Biochemist: The target is the KEOPS complex Pcc1-like subunit from a Thermoprotei archaeon: MHKVELAIEIPERKLLKSLYQSLQAECKAPVDRSGRNIVTVRIVNKNLLISITSKNISNLRAVTNTYLYLIYAALSTLEAVNKY

The starting binder is an antibody Fv, numbered sequentially along each chain: VH: EVQLQESGPSLVKPSQTLSLTCSVTGDSVTSDLWSWIRKFPGNKLEYMGYISSEGETYYHPSLKSRISITRDTSKNQHYLQLSSVTTEDTATYYCANRSTYYWGEGTLVTVSA VL: DIVLTQSPATLSVTPGDSVSLSCRASQSLFKFLHWYQQKSHESPRLLIKYANKLHSGIPSRFSGSGSGTDFTLSINSVETEDFGMYFCQQRLMMILTFGGGTKLEIK

Here is the predicted structure of the unmutated complex.
Amino acid sequence: MHKVELAIEIPERKLLKSLYQSLQAECKAPVDRSGRNIVTVRIVNKNLLISITSKNISNLRAVTNTYLYLIYAALSTLEAVNKY
Amino acid sequence: EVQLQESGPSLVKPSQTLSLTCSVTGDSVTSDLWSWIRKFPGNKLEYMGYISSEGETYYHPSLKSRISITRDTSKNQHYLQLSSVTTEDTATYYCANRSTYYWGEGTLVTVSA
Amino acid sequence: DIVLTQSPATLSVTPGDSVSLSCRASQSLFKFLHWYQQKSHESPRLLIKYANKLHSGIPSRFSGSGSGTDFTLSINSVETEDFGMYFCQQRLMMILTFGGGTKLEIK
């Protein structure tokens, strides 16, 4: 089994909660319908903790990149809105 | 204002257990990832691991068999234990608050016969 | 494991010079990289958060840039208090990693 563990600090509480809820929905969604990956998402203080486990390292990398892209897109959208 | 202070022996013999205390004072985040970090001679920094407010721990894989991070919430303290030390464990040890970026003053621990 | 490679290892300058320090990551960090300063016998001090956000209380002569794998810390008009070690730190993985550091020293 291969594992990636992320700890991403998000100081804005509403954004943190919103991201958490979106990623929890993604954990249950069809991105990985095979059950080959185990993804957990939780909040500790200002940190969004994400654990991804897979038997296949290529799949682990792909799922990890999917989650990072979702987080980056959300953070980029908030940054644009807050400027205005 | 958060203040962090490391304490413990400055000299430990090989094969013994290194034990350090981090005392936390001040107005701080109500929960966090309380961390231990060490700096080797030559300025290499290594993140050793953390304990969460819920008592969950995560350790650097290279240390996993030898490290224990525990806490006493009534004393507002966190503890590092590193067993079976060698001279390669000689370093300055820091406790740190992961989310607020505060580091303690650090304590030099020398492992020597 | 994410490896952070800092260059140069040592940078010798005269006060008043402007300098740039490099940090390269083995994997994309997006913007999850911090910069720290550590002077002799002191704890590390946070300078820059998230690649380019100046931490509260840090002089504006410090700035950061970059994203992905290539990051730069810039110091405009170095002051005598700026000499010391500078470390980059990735903030993406649960186990944090640090670069090897750049020593900024007086010429």

Structural biologist: All the structures and outcomes here are computed predictions, plausible but unconfirmed by measurement.

Biochemist: The first step is L:M93Y, with L: and H: marking the binder's light and heavy chains and target residues left unprefixed. L:Met93, in CDR-L3, rests against Val4 and Leu6. Is the mutation expected to increase affinity?

Structural biologist: No change is expected, so the starting design remains the running best. Tyrosine covers the same strand residues, which apparently accept either side chain.

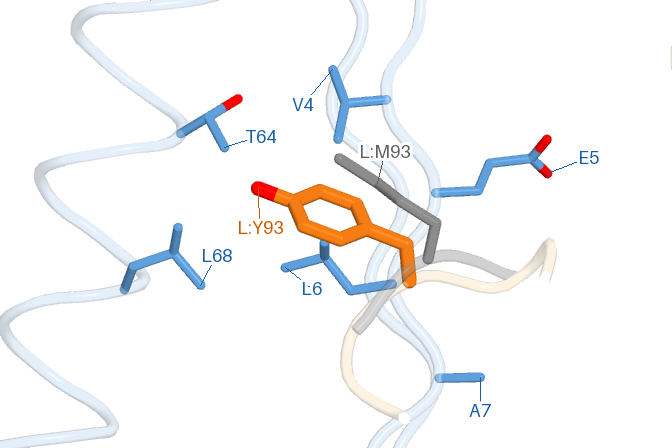
L:M93Y near Val4, Leu6 and Leu68, with the old side chain gray, the new one orange and target residues blue. Dashes in these pictures mark polar contacts in a single prediction; the text goes by what most predictions agree on, which may be fewer bonds.

Biochemist: Next come H:S31L, H:D32K and L:F32M together. In CDR-H1, the H:Ser31 backbone hydrogen-bonds to Asn45, and H:Asp32 grazes Asn45 and Asn47. In CDR-L1, L:Phe32 lies against Ile8 and Leu75. How would you classify this variant?

Structural biologist: As strongly affinity-reducing in the prediction, so it is dropped. No reliable binding pose emerges, which leaves no new contacts to interpret, and no single mutation can be blamed.

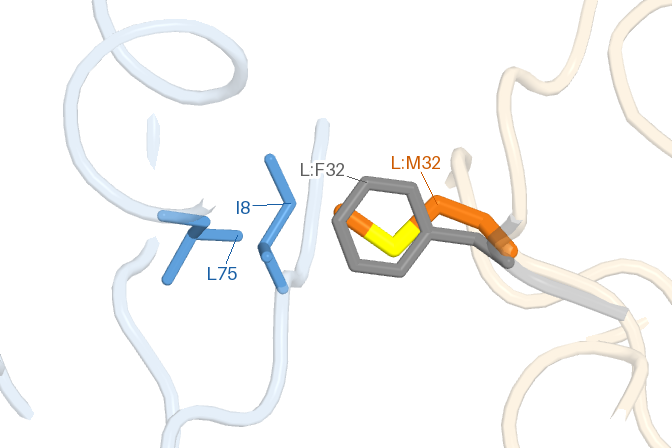
L:F32M beside Ile8 and Leu75, with the variant overlaid on the earlier pose.

Biochemist: Take H:Y58R, L:M93Y and L:M94V. H:Tyr58, in CDR-H2, touches and hydrogen-bonds to Glu5. L:Met93 covers Val4 and Leu6, while L:Met94 pairs backbones with Glu5 and contacts Glu5, Ala7 and Leu49. Does this variant bind more tightly than the running best?

Structural biologist: Yes, it is predicted to, and all three mutations carry forward. H:Arg58 forms a salt bridge with Glu5, despite the positive Lys3 and Arg42 nearby. L:Tyr93 keeps the same partners, and L:Val94 retains the backbone bond while touching Glu5, Leu6 and Ala7. The charge pairing may help, but this step cannot apportion credit.

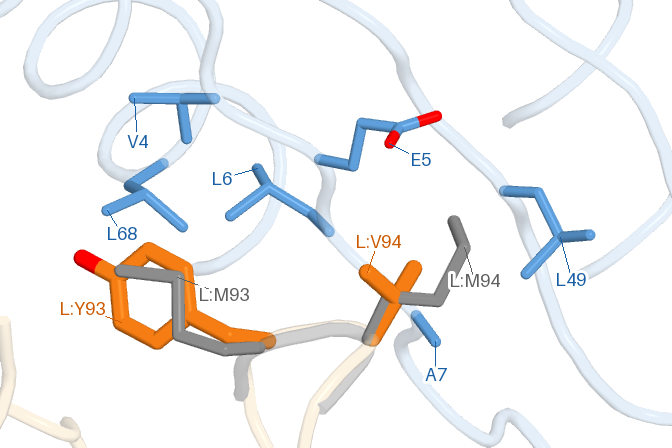
L:M94V and L:M93Y with Val4, Glu5, Leu6, Ala7 and Leu49.

Biochemist: Now H:S53W, L:Y50K and L:R91L. H:Ser53 in CDR-H2 brushes Val44, L:Tyr50 in CDR-L2 lightly touches Glu9 and Pro11, and L:Arg91 in CDR-L3 makes a salt bridge with Glu9. What's the binding verdict?

Structural biologist: Unfavorable: weaker predicted binding, so none is kept. The pose shifts, putting H:Trp53 against Tyr69, L:Lys50 against Thr77 and Leu78, and L:Leu91 just within reach of Thr77. The Glu9 bridge goes, as do the bridge from H:Glu54 to Arg42 and the bond from H:Ser31 to Asn45. Together, the mutations seem to cost the binder its polar anchors.

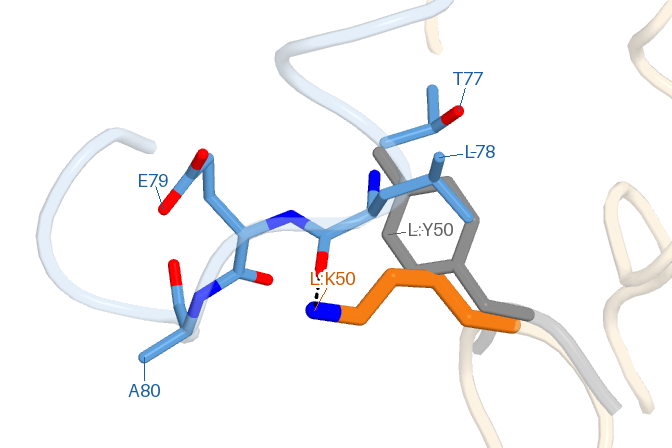
L:Y50K near Thr77, Leu78 and Glu79, with the old binder overlaid on the new pose.

Biochemist: L:K31R changes a CDR-L1 lysine with no consistent target contact. Should affinity increase?

Structural biologist: No; no change is expected, and lysine stays. Arginine forms a salt bridge with Glu79 on the helix, while L:Phe30 trades Leu68 for Leu75. A peripheral bridge may barely repay the cost of taking its charges out of water.

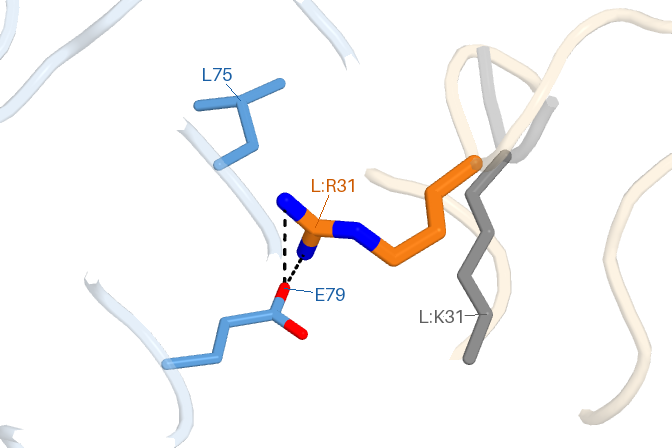
L:K31R with Leu75 and Glu79.

Biochemist: H:Y101F removes the hydroxyl from H:Tyr101, which hydrogen-bonds to Glu9 from CDR-H3. Is that affinity-enhancing, affinity-reducing or neutral?

Structural biologist: Neutral, as computed, so it is not adopted. Phenylalanine only skims Glu9, and H:Ser53 gains a hydrogen bond to Asn45. Either the tyrosine's bond is worth little or the new one offsets its loss.

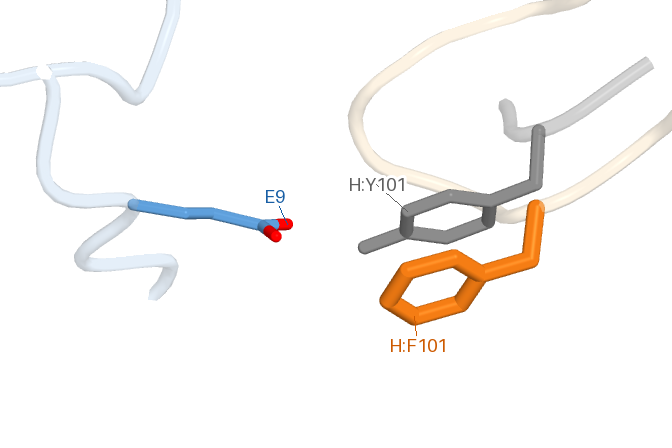
H:Y101F beside Glu9.

Biochemist: Also in CDR-H3, H:Arg98 makes only glancing contact with Ala7. Does the H:R98K variant bind more tightly than the running best?

Structural biologist: No, predicted binding is essentially unchanged, and arginine remains. Lysine hydrogen-bonds to Asn47 and the Ala7 backbone, and lies along Glu9 in a salt bridge. These richer contacts don't explain the flat outcome.

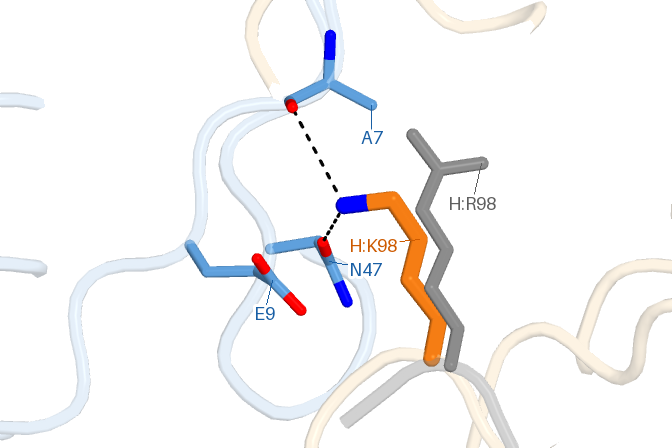
H:R98K among Ala7, Glu9 and Asn47.

Biochemist: H:Leu33, in CDR-H1, sits against Val44 and Asn47. What's the verdict on H:L33Y?

Structural biologist: Unfavorable: much weaker modelled binding, so leucine stays. Tyrosine keeps Val44 but loses Asn47. Elsewhere, L:Lys31 gains a bridge to Glu79 and L:Tyr50 settles against Glu9. The rigid ring may fit poorly against these strands and nudge the whole interface.

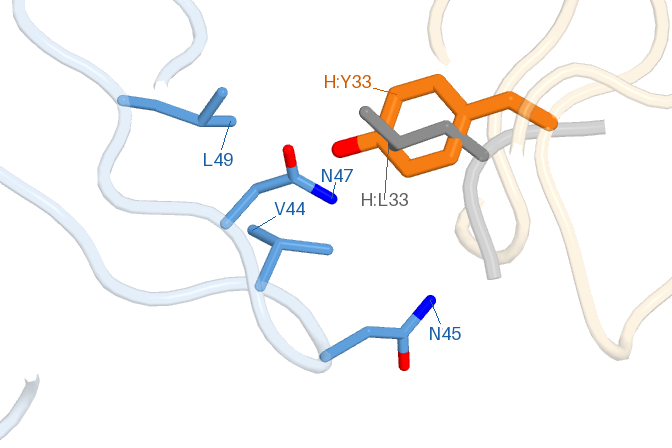
H:L33Y with Val44, Asn45, Asn47 and Leu49.

Biochemist: H:R98L puts leucine in place of the arginine that grazes Ala7. Is higher affinity expected?

Structural biologist: No; a large decrease is expected, and the mutation is discarded. Leucine scarcely reaches Glu9, while H:Asp32 gains contact with Asn45, which hardly accounts for the loss. Since lysine is tolerated, I infer that positive charge matters here, perhaps to complement Glu9.

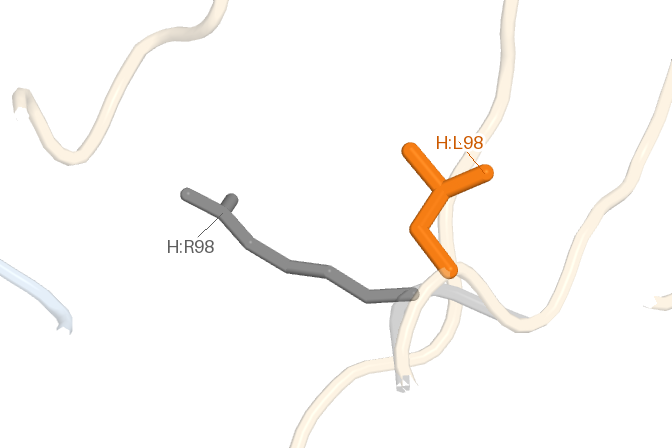
H:R98L, with the old binder overlaid on the new pose and no target residue near enough to draw.

Biochemist: Consider H:R98P, L:F32I and L:L92R. H:Arg98 brushes Ala7, and L:Phe32 covers Ile8 and Leu75. L:Leu92, in CDR-L3, pairs backbones with Ala7 and nestles against Ile8 and Leu68. Which class does this variant fall in?

Structural biologist: Affinity-reducing, by a wide predicted margin, so the running best stands. The pose is too uncertain to assign contacts. Proline could distort its loop, isoleucine could leave a gap, and arginine brings charge to a hydrophobic patch, but their effects can't be separated.

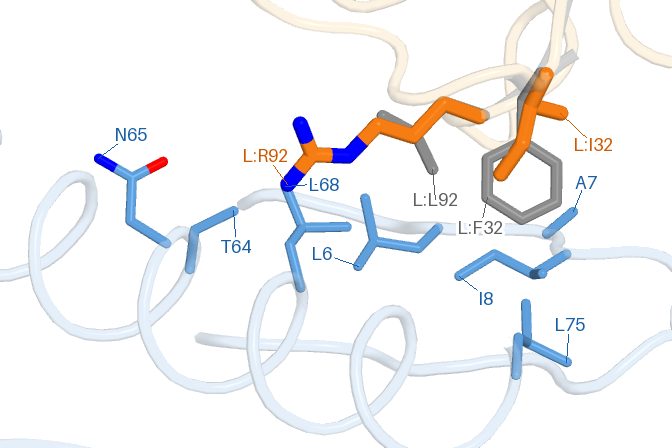
L:L92R and L:F32I near Ala7, Ile8, Leu68 and Leu75, with the variant overlaid on the earlier pose.

Biochemist: H:R58Y restores tyrosine where H:Arg58 bridges to Glu5, close to Lys3 and Arg42. Is binding tighter than in the running best?

Structural biologist: No; it is predicted to be weaker, so arginine is retained. Tyrosine still touches Glu5 but cannot pair with its charge, and H:Glu54 loses its bridge to Arg42. This reversal isolates position 58 and suggests that arginine contributes to the earlier gain.

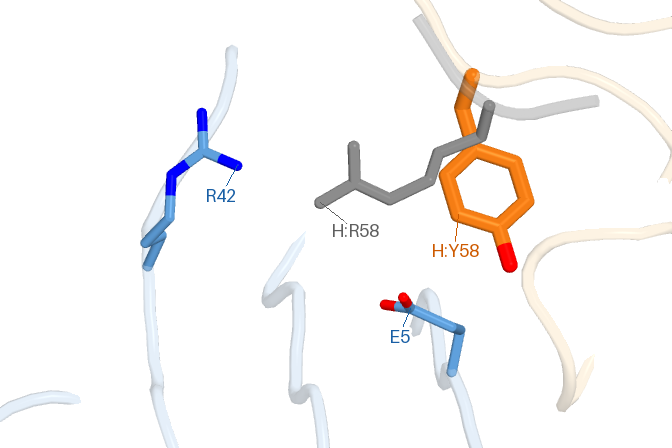
H:R58Y with Glu5 and Arg42.

Biochemist: H:S53D places an acid in CDR-H2, where H:Ser53 just reaches Val44. What's the binding verdict?

Structural biologist: Favorable: stronger predicted binding, making this the running best. Aspartate forms a salt bridge with Arg42 and rests on Val44. H:Glu54 also closes against Arg42, and H:Asp32 against Asn45, though H:Leu33 loses Asn47. H:Arg58 is no longer near Arg42, so the gain probably combines added attraction with less repulsion.

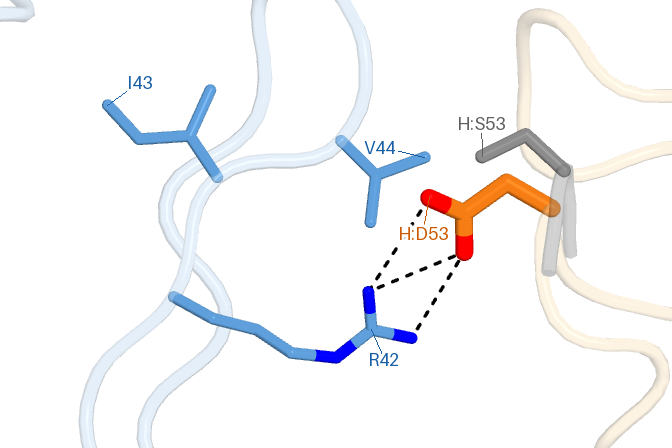
H:S53D beside Arg42, Ile43 and Val44.

Biochemist: The next step combines L:F32Y, L:Y93F and L:V94I. L:Phe32 contacts Ile8 and Leu75, and L:Tyr93 contacts Val4 and Leu6. L:Val94 lies along Glu5, Leu6 and Ala7, pairing backbones with Glu5. Would you expect affinity to rise?

Structural biologist: No; I'd expect no change, and none carries forward. L:Tyr32 exchanges Leu75 for Glu9 and bonds to its backbone, while L:Tyr50 switches from that backbone to the side chain. L:Phe93 keeps its partners, and L:Ile94 holds the backbone bond but swaps Leu6 for Leu49. L:Phe30 loses Tyr69, and L:Lys53 loses its bridge to Glu79. Gains and losses may cancel.

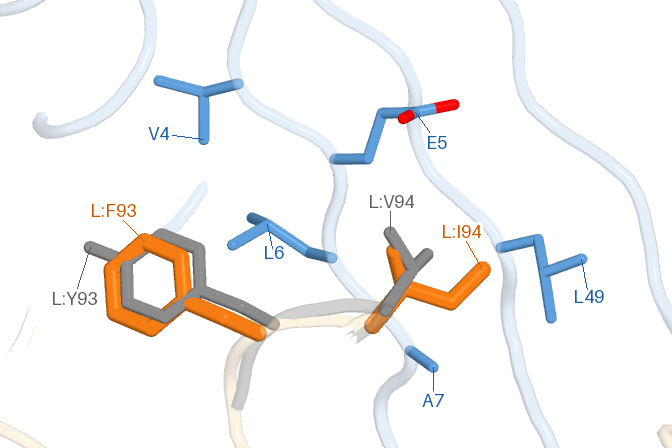
L:V94I and L:Y93F with Val4, Glu5, Leu6, Ala7 and Leu49.

Biochemist: H:Leu33 now lies against Val44 and Leu49. How would you classify H:L33F?

Structural biologist: Sharply affinity-reducing in the prediction, so leucine stays again. Phenylalanine touches the same residues, but H:Glu54 loses its packing against Arg42, H:Ser99 its hydrogen bond to Asn45, and L:Phe30 its contact with Tyr69. Both aromatic replacements fare badly, which points to the ring's bulk or shape more than to tyrosine's hydroxyl.

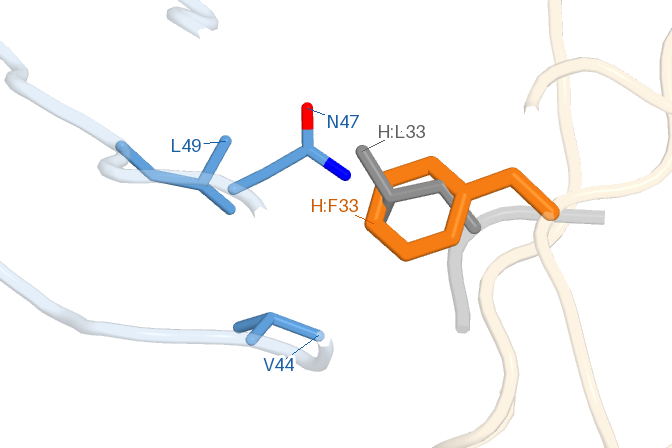
H:L33F with Val44, Asn47 and Leu49.

Biochemist: L:K31R returns in this background, where L:Lys31 leans on Tyr72. Does it tighten binding?

Structural biologist: No, computed binding is about the same, so it is left out. Arginine keeps Tyr72 and bridges to Glu79, but L:Lys53 loses its own bridge there. The glutamate seems simply to change partners.

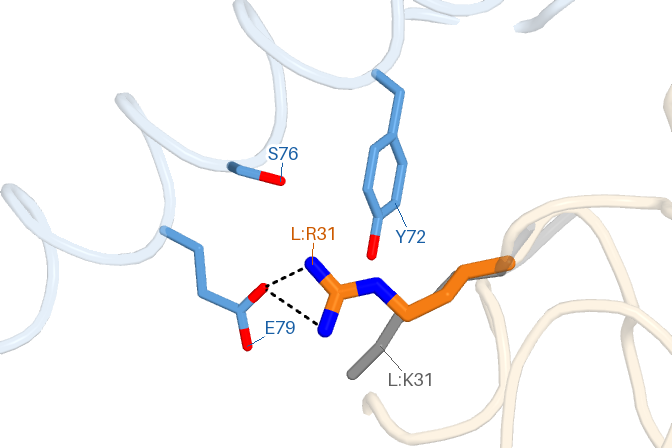
L:K31R near Tyr72, Ser76 and Glu79.

Biochemist: H:Arg58 lies against Glu5 and pairs with its charge. What's the verdict on H:R58N?

Structural biologist: Unfavorable: binding is modelled as weaker, and arginine remains. Asparagine offers Glu5 only a hydrogen bond, and H:Ser99 loses its bond to Asn45. With tyrosine also falling short, a long, positive side chain is the likely preference.

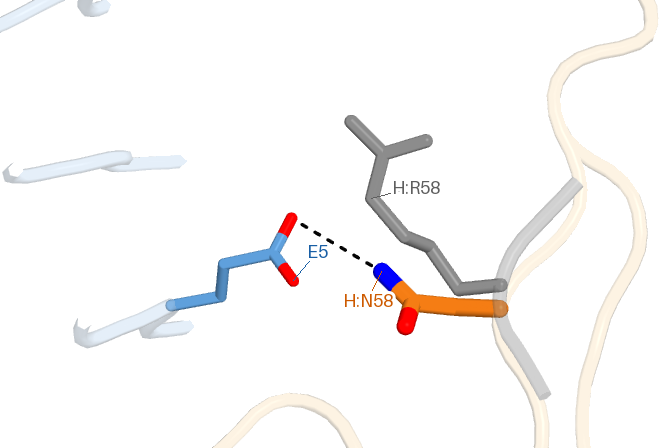
H:R58N beside Glu5.

Biochemist: In the running best, L:Tyr50 hydrogen-bonds to the Glu9 backbone. Is L:Y50F expected to increase affinity?

Structural biologist: Yes, an increase is expected, and it joins the running best. Phenylalanine gives up that bond and settles against Glu9 and the loop residue Pro11, while H:Ser99 gains packing against Asn45. Without a hydroxyl to accommodate, the ring probably sits more snugly on their nonpolar atoms.

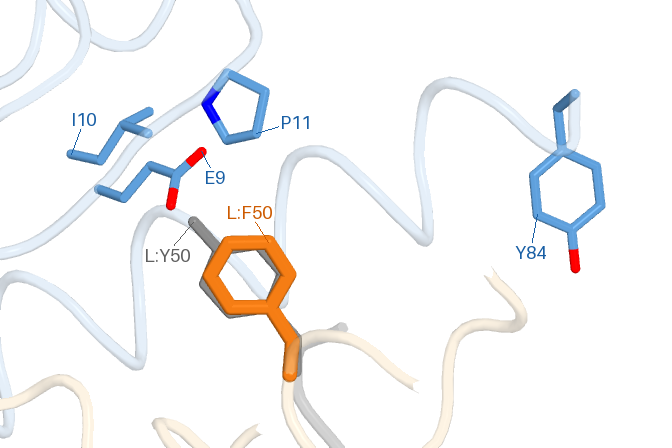
L:Y50F with Glu9, Ile10, Pro11 and Tyr84.

Biochemist: Which design is best overall?

Structural biologist: The one carrying H:S53D, H:Y58R, L:Y50F, L:M93Y and L:M94V. Its interface is confidently modelled, and it is predicted to bind far better than the start: VH: EVQLQESGPSLVKPSQTLSLTCSVTGDSVTSDLWSWIRKFPGNKLEYMGYISDEGETRYHPSLKSRISITRDTSKNQHYLQLSSVTTEDTATYYCANRSTYYWGEGTLVTVSA VL: DIVLTQSPATLSVTPGDSVSLSCRASQSLFKFLHWYQQKSHESPRLLIKFANKLHSGIPSRFSGSGSGTDFTLSINSVETEDFGMYFCQQRLYVILTFGGGTKLEIK

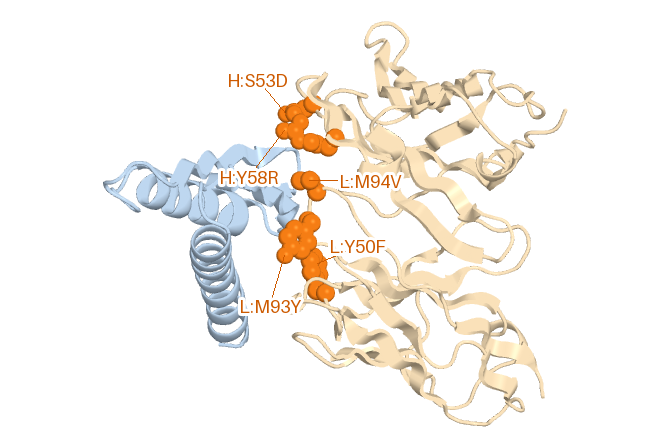
The final complex, with the target pale blue, the binder pale orange and side chains that differ from the start as orange spheres.

Biochemist: So what does this target want from a binder?

Structural biologist: The predictions favor CDR-L3 running along the target's strand, with L:Leu92 and L:Val94 pairing backbones with Ala7 and Glu5. Hydrophobic side chains surround that pairing: L:Phe30 on Leu68, Tyr69 and Tyr72, L:Phe32 on Ile8 and Leu75, and L:Phe50, in preference to tyrosine, by Pro11. Methionine serves about as well as L:Tyr93 over Val4 and Leu6.

They also favor matched charges: H:Asp53 and H:Glu54 at Arg42, H:Arg58 at Glu5, L:Arg91 at Glu9, and either H:Arg98 or H:Lys98. H:Leu33 fits against Val44 and Leu49, while H:Asp32 and H:Ser99 provide hydrogen bonds around Asn45.

They argue against an aromatic ring in place of H:Leu33 and against uncharged replacements for H:Arg58 or H:Arg98. An added salt bridge, such as one from L:Arg31 to Glu79, need not improve predicted binding at all.